# Nanobody substitutions at the surface of a BrnT family toxin

The surface covered by the nanobody (VHH) in this study spanned several strands of a bacterial BrnT family toxin, their adjoining loops and part of a helix. The structures were computed, and every verdict on binding is a prediction about the interface, untested by experiment.

Target: MCVGQVVFEWNNEKNAKNKKKHGVDFEEAITIFFNMPLRVVFDPDHSEKEDRYIAIGISIKSRTLVVVHCESEDGKLVRIISARKATKNEAKILLGE

Starting binder: QVQLQESGGGLVAAGGSLRLSCAASGNNFRRYLMGWYRQAPGKERELVASIAGPIIIYYADSVKGRFTISRDNAKNTVYLAMASLKPEDTAVYYCAAADLSTRVIRLSSESAYDYWGQGTQVTVSS

Predicted starting complex, target first:
Amino acid sequence: MCVGQVVFEWNNEKNAKNKKKHGVDFEEAITIFFNMPLRVVFDPDHSEKEDRYIAIGISIKSRTLVVVHCESEDGKLVRIISARKATKNEAKILLGE
Amino acid sequence: QVQLQESGGGLVAAGGSLRLSCAASGNNFRRYLMGWYRQAPGKERELVASIAGPIIIYYADSVKGRFTISRDNAKNTVYLAMASLKPEDTAVYYCAAADLSTRVIRLSSESAYDYWGQGTQVTVSS
């Protein structure tokens, strides 16, 4: 899926497993990137060519999600790794300063 | 730990363009949320734009569509390309960094940044 010059991608089998396990598909997950508030943390366990981030935001379905994703070094590819509903504590972090 | 140095400021006519650069020293540049702030005379410092990655970008409403933030991780450098400059864009512009490896940070946060450059003056003449 393309948004501007950025392509979102994922493994289809992982998307299906994520939906069964967490009730969140990756099509919903990527919608958090187009809303505010958005919070991010860098995950230090990363590959040489990709930066891994954990993002917390509000989806188009009005749910607070935690989305693990990687970004390519050239910045044109975002790969979704996993997504789930935020816990109550994580949702509080999104709303706080 | 990171040290930041801005460059590229100067005097430019209204409607003109400038590109600011911020060189970062130290390890782990990829782990920082990078931001550009400005402070006009008599005003409080305000966040202009921030970037962690290609989809993780924030712009203040006052600069959307005119300013572009970008980063080059190979050069440890963040840029602010400023176009359609107005006299009200006159300010000292500061580069700032927030460590994303230690805490969750809101992209629009004005209080999260721990490391600051010394600033570069941008003056837009009418």

Numbering is sequential along each chain and follows no antibody scheme. All substitutions were in the binder's CDR loops, each trial building on the current lead. The starting design, the first lead, could not be placed reliably on the target.

## Ala52 to Gly, Ser101 to Asp

With Ala52 to Gly in CDR2 and Ser101 to Asp in CDR3, predicted affinity decreased. Neither design had a dependable pose, so contacts could not explain the difference. Both substitutions were dropped.

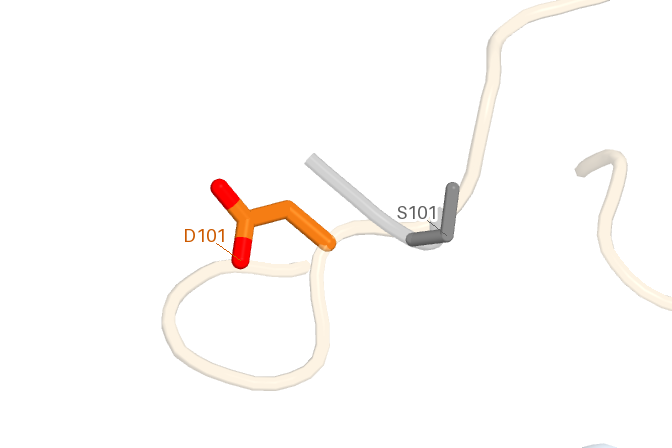
Ser101 to Asp, with the old binder laid onto the new pose and no target residue near enough to draw; close-ups show old side chains gray, new ones orange and target residues blue. Only one of the repeated predictions is pictured each time, with dashes for its possible hydrogen bonds; the discussion ignores those that don't recur across predictions.

## Pro54 to Ala, Ile55 to Val

For Pro54 to Ala and Ile55 to Val in CDR2, predicted binding moved upward. A defined pose emerged, with Val55 in a hydrophobic cluster of target Val6, Phe8, Phe33 and Val78. Ala54 lay against target Gly75 and made a backbone hydrogen bond to target Glu71, plausibly using the amide hydrogen that proline lacks. The pair became the current lead.

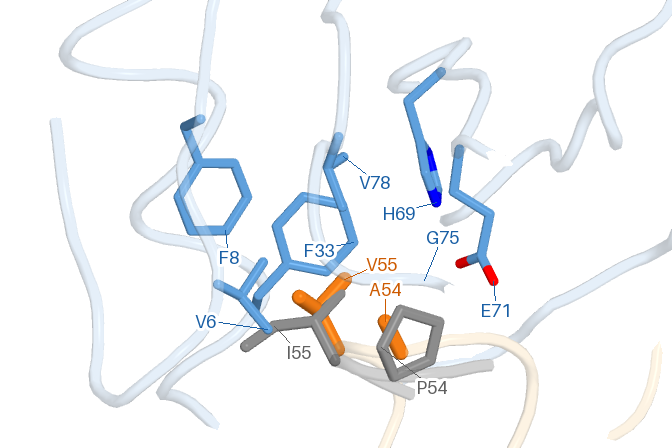
Pro54 to Ala and Ile55 to Val, with target Val6, Phe8, Phe33, Glu71, Gly75 and Val78.

## Tyr58 to Phe, Leu100 to Gln

Against the current lead, Tyr58 to Phe in CDR2 with Leu100 to Gln in CDR3 lost heavily on predicted binding. Tyr58 had contacted target Met36, while Leu100 had covered target Val40, Val41 and Phe42 and paired with the Phe42 backbone. No reliable pose remained. Polar glutamine probably suited that nonpolar stretch poorly, although the lost tyrosine hydroxyl may also have mattered. Neither was kept.

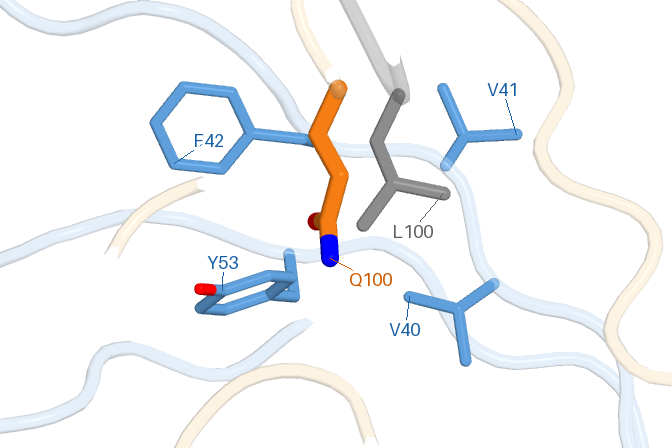
Leu100 to Gln, with target Val40, Val41, Phe42 and Tyr53.

## Ile56 to Ala

Ile56 to Ala in CDR2 was predicted to be far better. Isoleucine had pressed against target Phe33, Leu38, Val40 and Tyr53, whereas alanine only grazed Leu38 and Val40. A gain despite reduced contact suggested that the branched side chain had crowded the interface. Ala56 was carried forward.

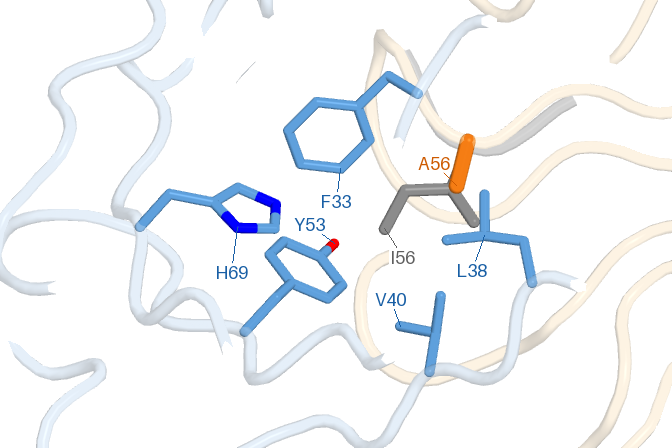
Binder Ile56 to Ala, with target Phe33, Leu38, Val40, Tyr53 and His69.

## Ala54 to Pro, Ala56 to Thr

With Ala54 to Pro and Ala56 to Thr in CDR2, expected affinity fell sharply. Proline touched target Glu71 and Gly75 but lost the backbone hydrogen bond, and threonine reached target Phe33 and Val40. Elsewhere, binder Ala52, Ser101 and Arg106 lost contacts. The missing bond, renewed crowding or both could have been responsible, and the pair was discarded.

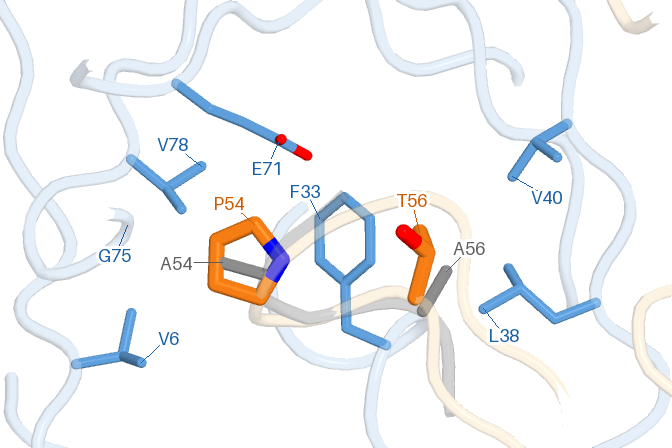
Ala54 to Pro and Ala56 to Thr, with target Phe33, Leu38, Val40, Glu71 and Gly75.

## Ala56 to Ile, Leu107 to Ile

For Ala56 to Ile in CDR2 and Leu107 to Ile in CDR3, the predicted direction was downward. Binder Ile56 again met target Phe33, Leu38 and Val40. Ile107 retained leucine's contacts with target Met36 and Leu38, including the backbone bond, but lost Val40. Given the earlier isolated result, bulk at position 56 was the likelier cause. The lead was unchanged.

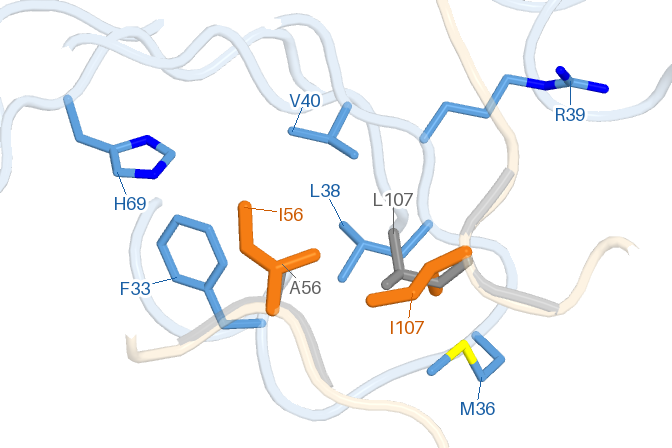
Ala56 to Ile and Leu107 to Ile, with target Phe33, Met36, Leu38 and Val40.

## Gly53 to Tyr, Arg103 to Ser

Gly53 to Tyr in CDR2 with Arg103 to Ser in CDR3 fell far behind the current lead in modelled binding. Glycine had only brushed target Tyr53 and Glu71. The new ring contacted both, plus target Val40 and His69, and hydrogen-bonded to His69. However, binder Ala52, Ala54 and Leu100 lost contacts, suggesting that the ring displaced them. Position 103 stayed marginal to the interface. Both were dropped.

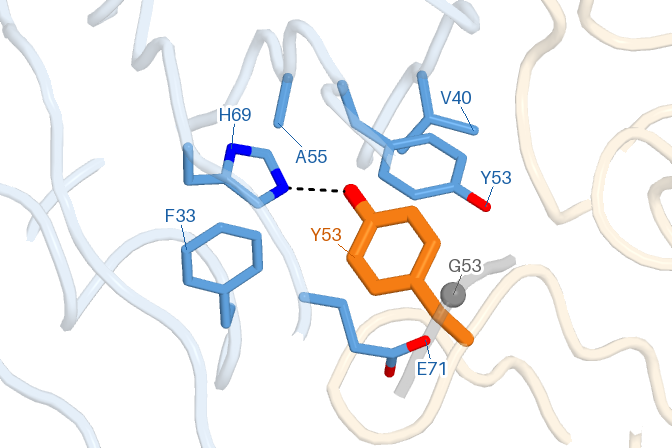
Binder Gly53 to Tyr, with target Val40, Tyr53, His69 and Glu71.

## Ile105 to Gly

Ile105 to Gly in CDR3 made essentially no predicted difference. The backbone hydrogen bond with target Val40 persisted, suggesting that this position worked through its main chain. Binder Val104 gained target Ile93, while Leu107 lost target Val40. The lead kept Ile105.

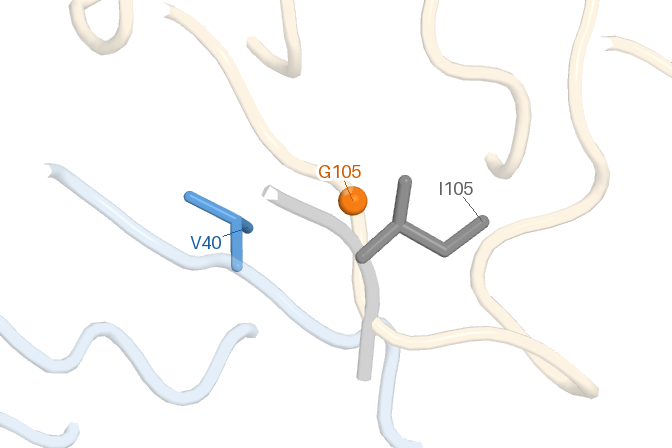
Ile105 to Gly, with target Val40.

## Arg31 to Lys

With Arg31 to Lys in CDR1, predicted affinity stayed about level. Both long, positively charged side chains rested against target Phe42. Arg31 was retained.

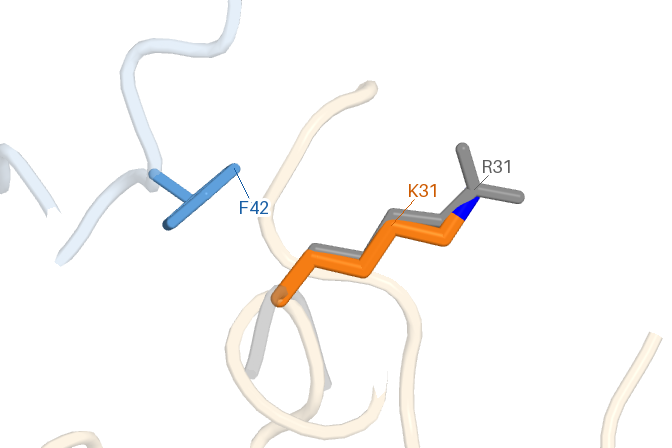
Arg31 to Lys, with target Phe42.

## Val104 to Glu, Arg106 to Leu

For Val104 to Glu and Arg106 to Leu in CDR3, computed binding went up. Arg106 had hydrogen-bonded to the backbone of target Leu95 and Gly96, but sat near the like-charged target Arg39. Leucine gave up those bonds and lay against target Pro37 and Arg39. Glu104 kept valine's contact with target Val41 but not with Arg39. Reduced charge repulsion was a plausible explanation, though neither substitution was tested alone. Both entered the lead.

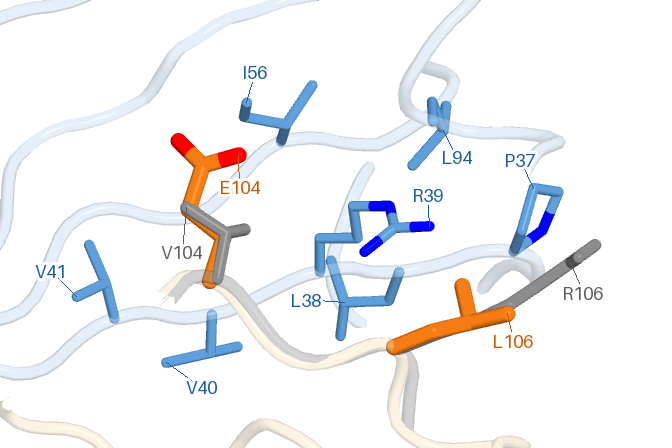
Val104 to Glu and Arg106 to Leu, with target Pro37, Arg39 and Val41.

## Glu104 to Ile, Ile105 to Tyr

Against the current lead, Glu104 to Ile with Ile105 to Tyr in CDR3 lost on predicted binding. Ile104 extended contact from target Val41 to target Arg39, Val40 and Ile56, and Tyr105 kept the backbone bond with Val40. These contacts did not explain the decline, although losing a negative charge near Arg39 may have contributed. Neither was adopted.

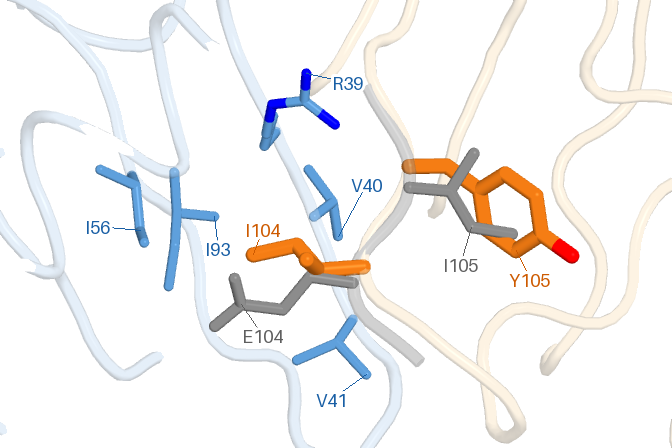
Glu104 to Ile and Ile105 to Tyr, with target Arg39, Val40, Val41 and Ile56.

## Arg31 to Tyr

Arg31 to Tyr in CDR1 was predicted to bind about equally well. The ring kept target Phe42 and added Pro44, and binder Arg30 also reached Phe42. Position 31 thus appeared not to need a positive charge. The lead stayed as it was.

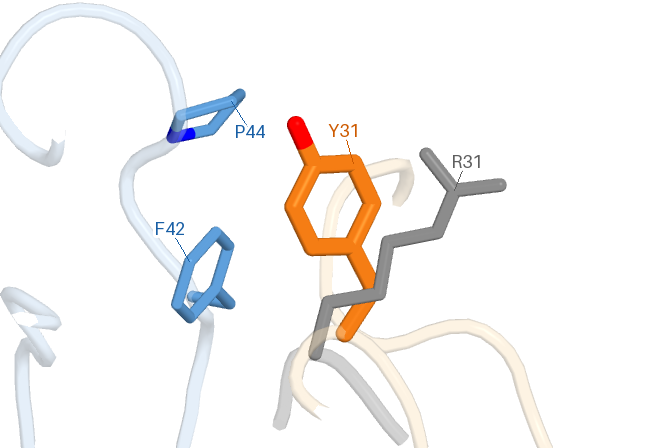
Arg31 to Tyr, with target Phe42 and Pro44.

## Leu107 to Arg

With Leu107 to Arg in CDR3, expected affinity dropped steeply. Leucine had nestled against target Leu38 and Val40 and paired with the Leu38 backbone. The arginine variant had no trustworthy pose, probably because this hydrophobic patch could not accommodate a long, charged side chain. Leu107 was kept.

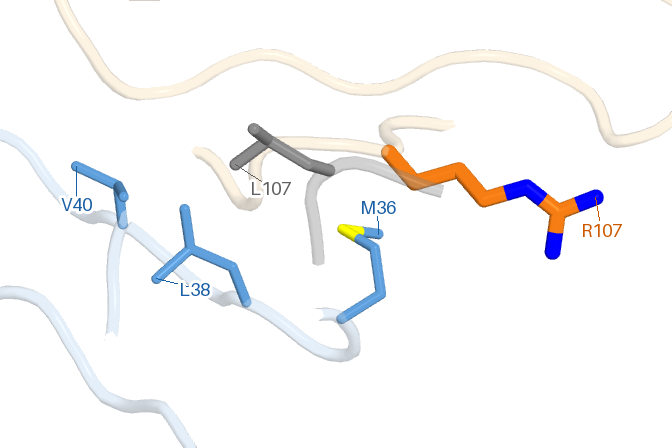
Leu107 to Arg, with target Met36, Leu38 and Val40.

## Ala54 to Tyr, Thr102 to Pro, Leu107 to Ile

For Ala54 to Tyr in CDR2, with Thr102 to Pro and Leu107 to Ile in CDR3, predicted binding rose. Tyr54 preserved the backbone bond to target Glu71 and spread across target Glu71, Asp74 and Gly75. Pro102 skimmed target Val41, where threonine had made no steady contact. Ile107 added target Met36 to leucine's contacts. Binder Val55 gained a backbone bond to Glu71 but lost target Val6, and Ser101 lost target Pro44. Broader coverage may have helped, but no single substitution could be credited. All were carried forward.

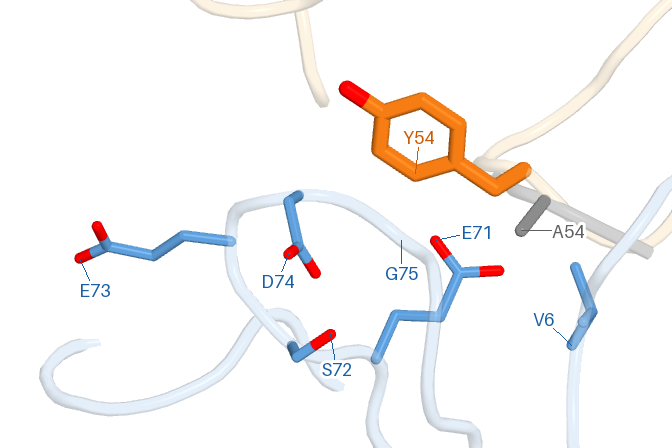
Ala54 to Tyr, with target Glu71, Ser72, Glu73, Asp74 and Gly75.

## Arg30 to His, Ile57 to Tyr, Leu106 to Trp

Arg30 to His in CDR1, Ile57 to Tyr in CDR2 and Leu106 to Trp in CDR3 together trailed the current lead badly in predicted binding. Arg30 had formed a salt bridge with target Asp51 and a backbone bond to target Tyr53. Ile57 had lightly touched target Met36, and Leu106 had covered target Pro37 and Arg39. The pose became uncertain, possibly through loss of the salt bridge or the bulk of the new rings. None was kept.

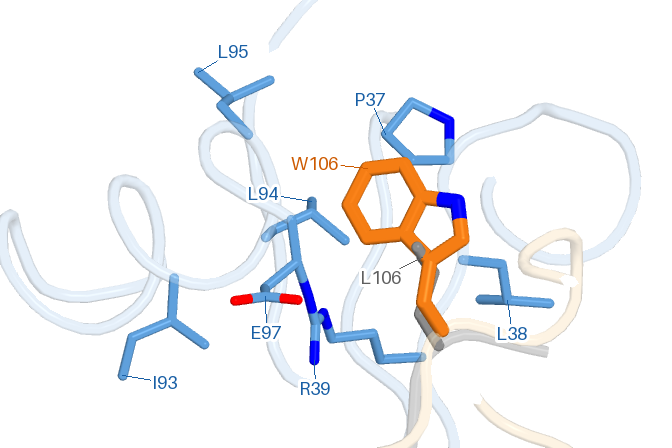
Leu106 to Trp, with target Pro37, Leu38, Arg39 and Leu95.

## Arg103 to Leu, Ile105 to Asn, Leu106 to Pro

Arg103 to Leu, Ile105 to Asn and Leu106 to Pro in CDR3 were together predicted to be far worse. Arg103 had been peripheral, but Ile105 and Leu106 had lain along target Pro37 to Val40. No dependable pose was found. Proline may have distorted the segment pairing with the target's backbone, although its effect was not isolated. The set was discarded.

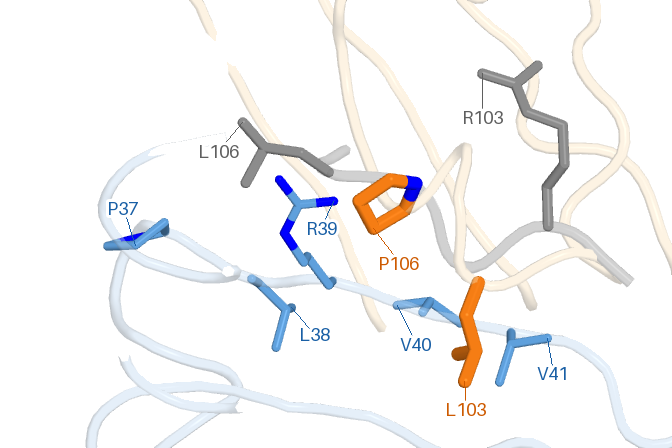
Arg103 to Leu and Leu106 to Pro, with the variant laid onto the earlier design's pose beside target Pro37 to Val41.

## The final design

The best design carried Tyr54, Val55, Ala56, Pro102, Glu104, Leu106 and Ile107 in place of the starting residues. It had a confidently modelled interface and far better predicted binding than the start.

Final binder: QVQLQESGGGLVAAGGSLRLSCAASGNNFRRYLMGWYRQAPGKERELVASIAGYVAIYYADSVKGRFTISRDNAKNTVYLAMASLKPEDTAVYYCAAADLSPREILISSESAYDYWGQGTQVTVSS

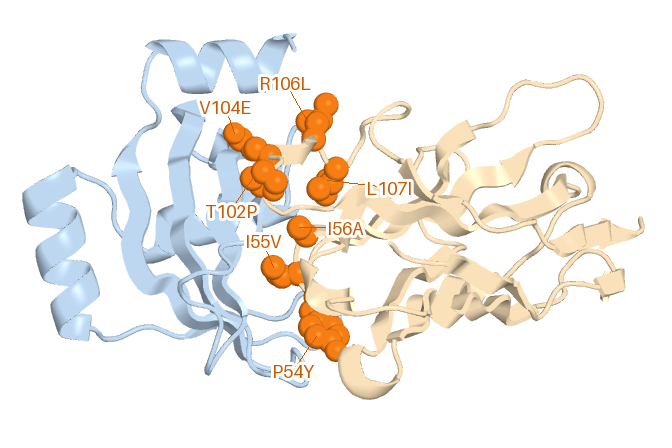
The final complex, with the target pale blue, the binder pale orange and side chains differing from the start as orange spheres.

## What the predictions favored

The models favored a CDR3 running along target Met36 to Phe42, with backbone bonds from binder positions 100, 105 and 107 to Phe42, Val40 and Leu38. Leucine suited position 100, and leucine or isoleucine suited 107. Near target Arg39, Glu104 with Leu106 was preferred.

In CDR2, the predictions favored Val55 in the target's hydrophobic cluster, a residue at 54 able to bond to target Glu71 through its backbone, and small residues at 53 and 56. Binder Tyr58 covered target Met36, and Arg30 paired with target Asp51. Position 31 tolerated lysine or tyrosine, and 105 tolerated glycine.

The clearest features to avoid were arginine at 107 and isoleucine at 56. Proline at 54 or 106, glutamine at 100 and tyrosine at 53 were suspect, though judged only alongside other substitutions. Added contact alone did not ensure better predicted binding.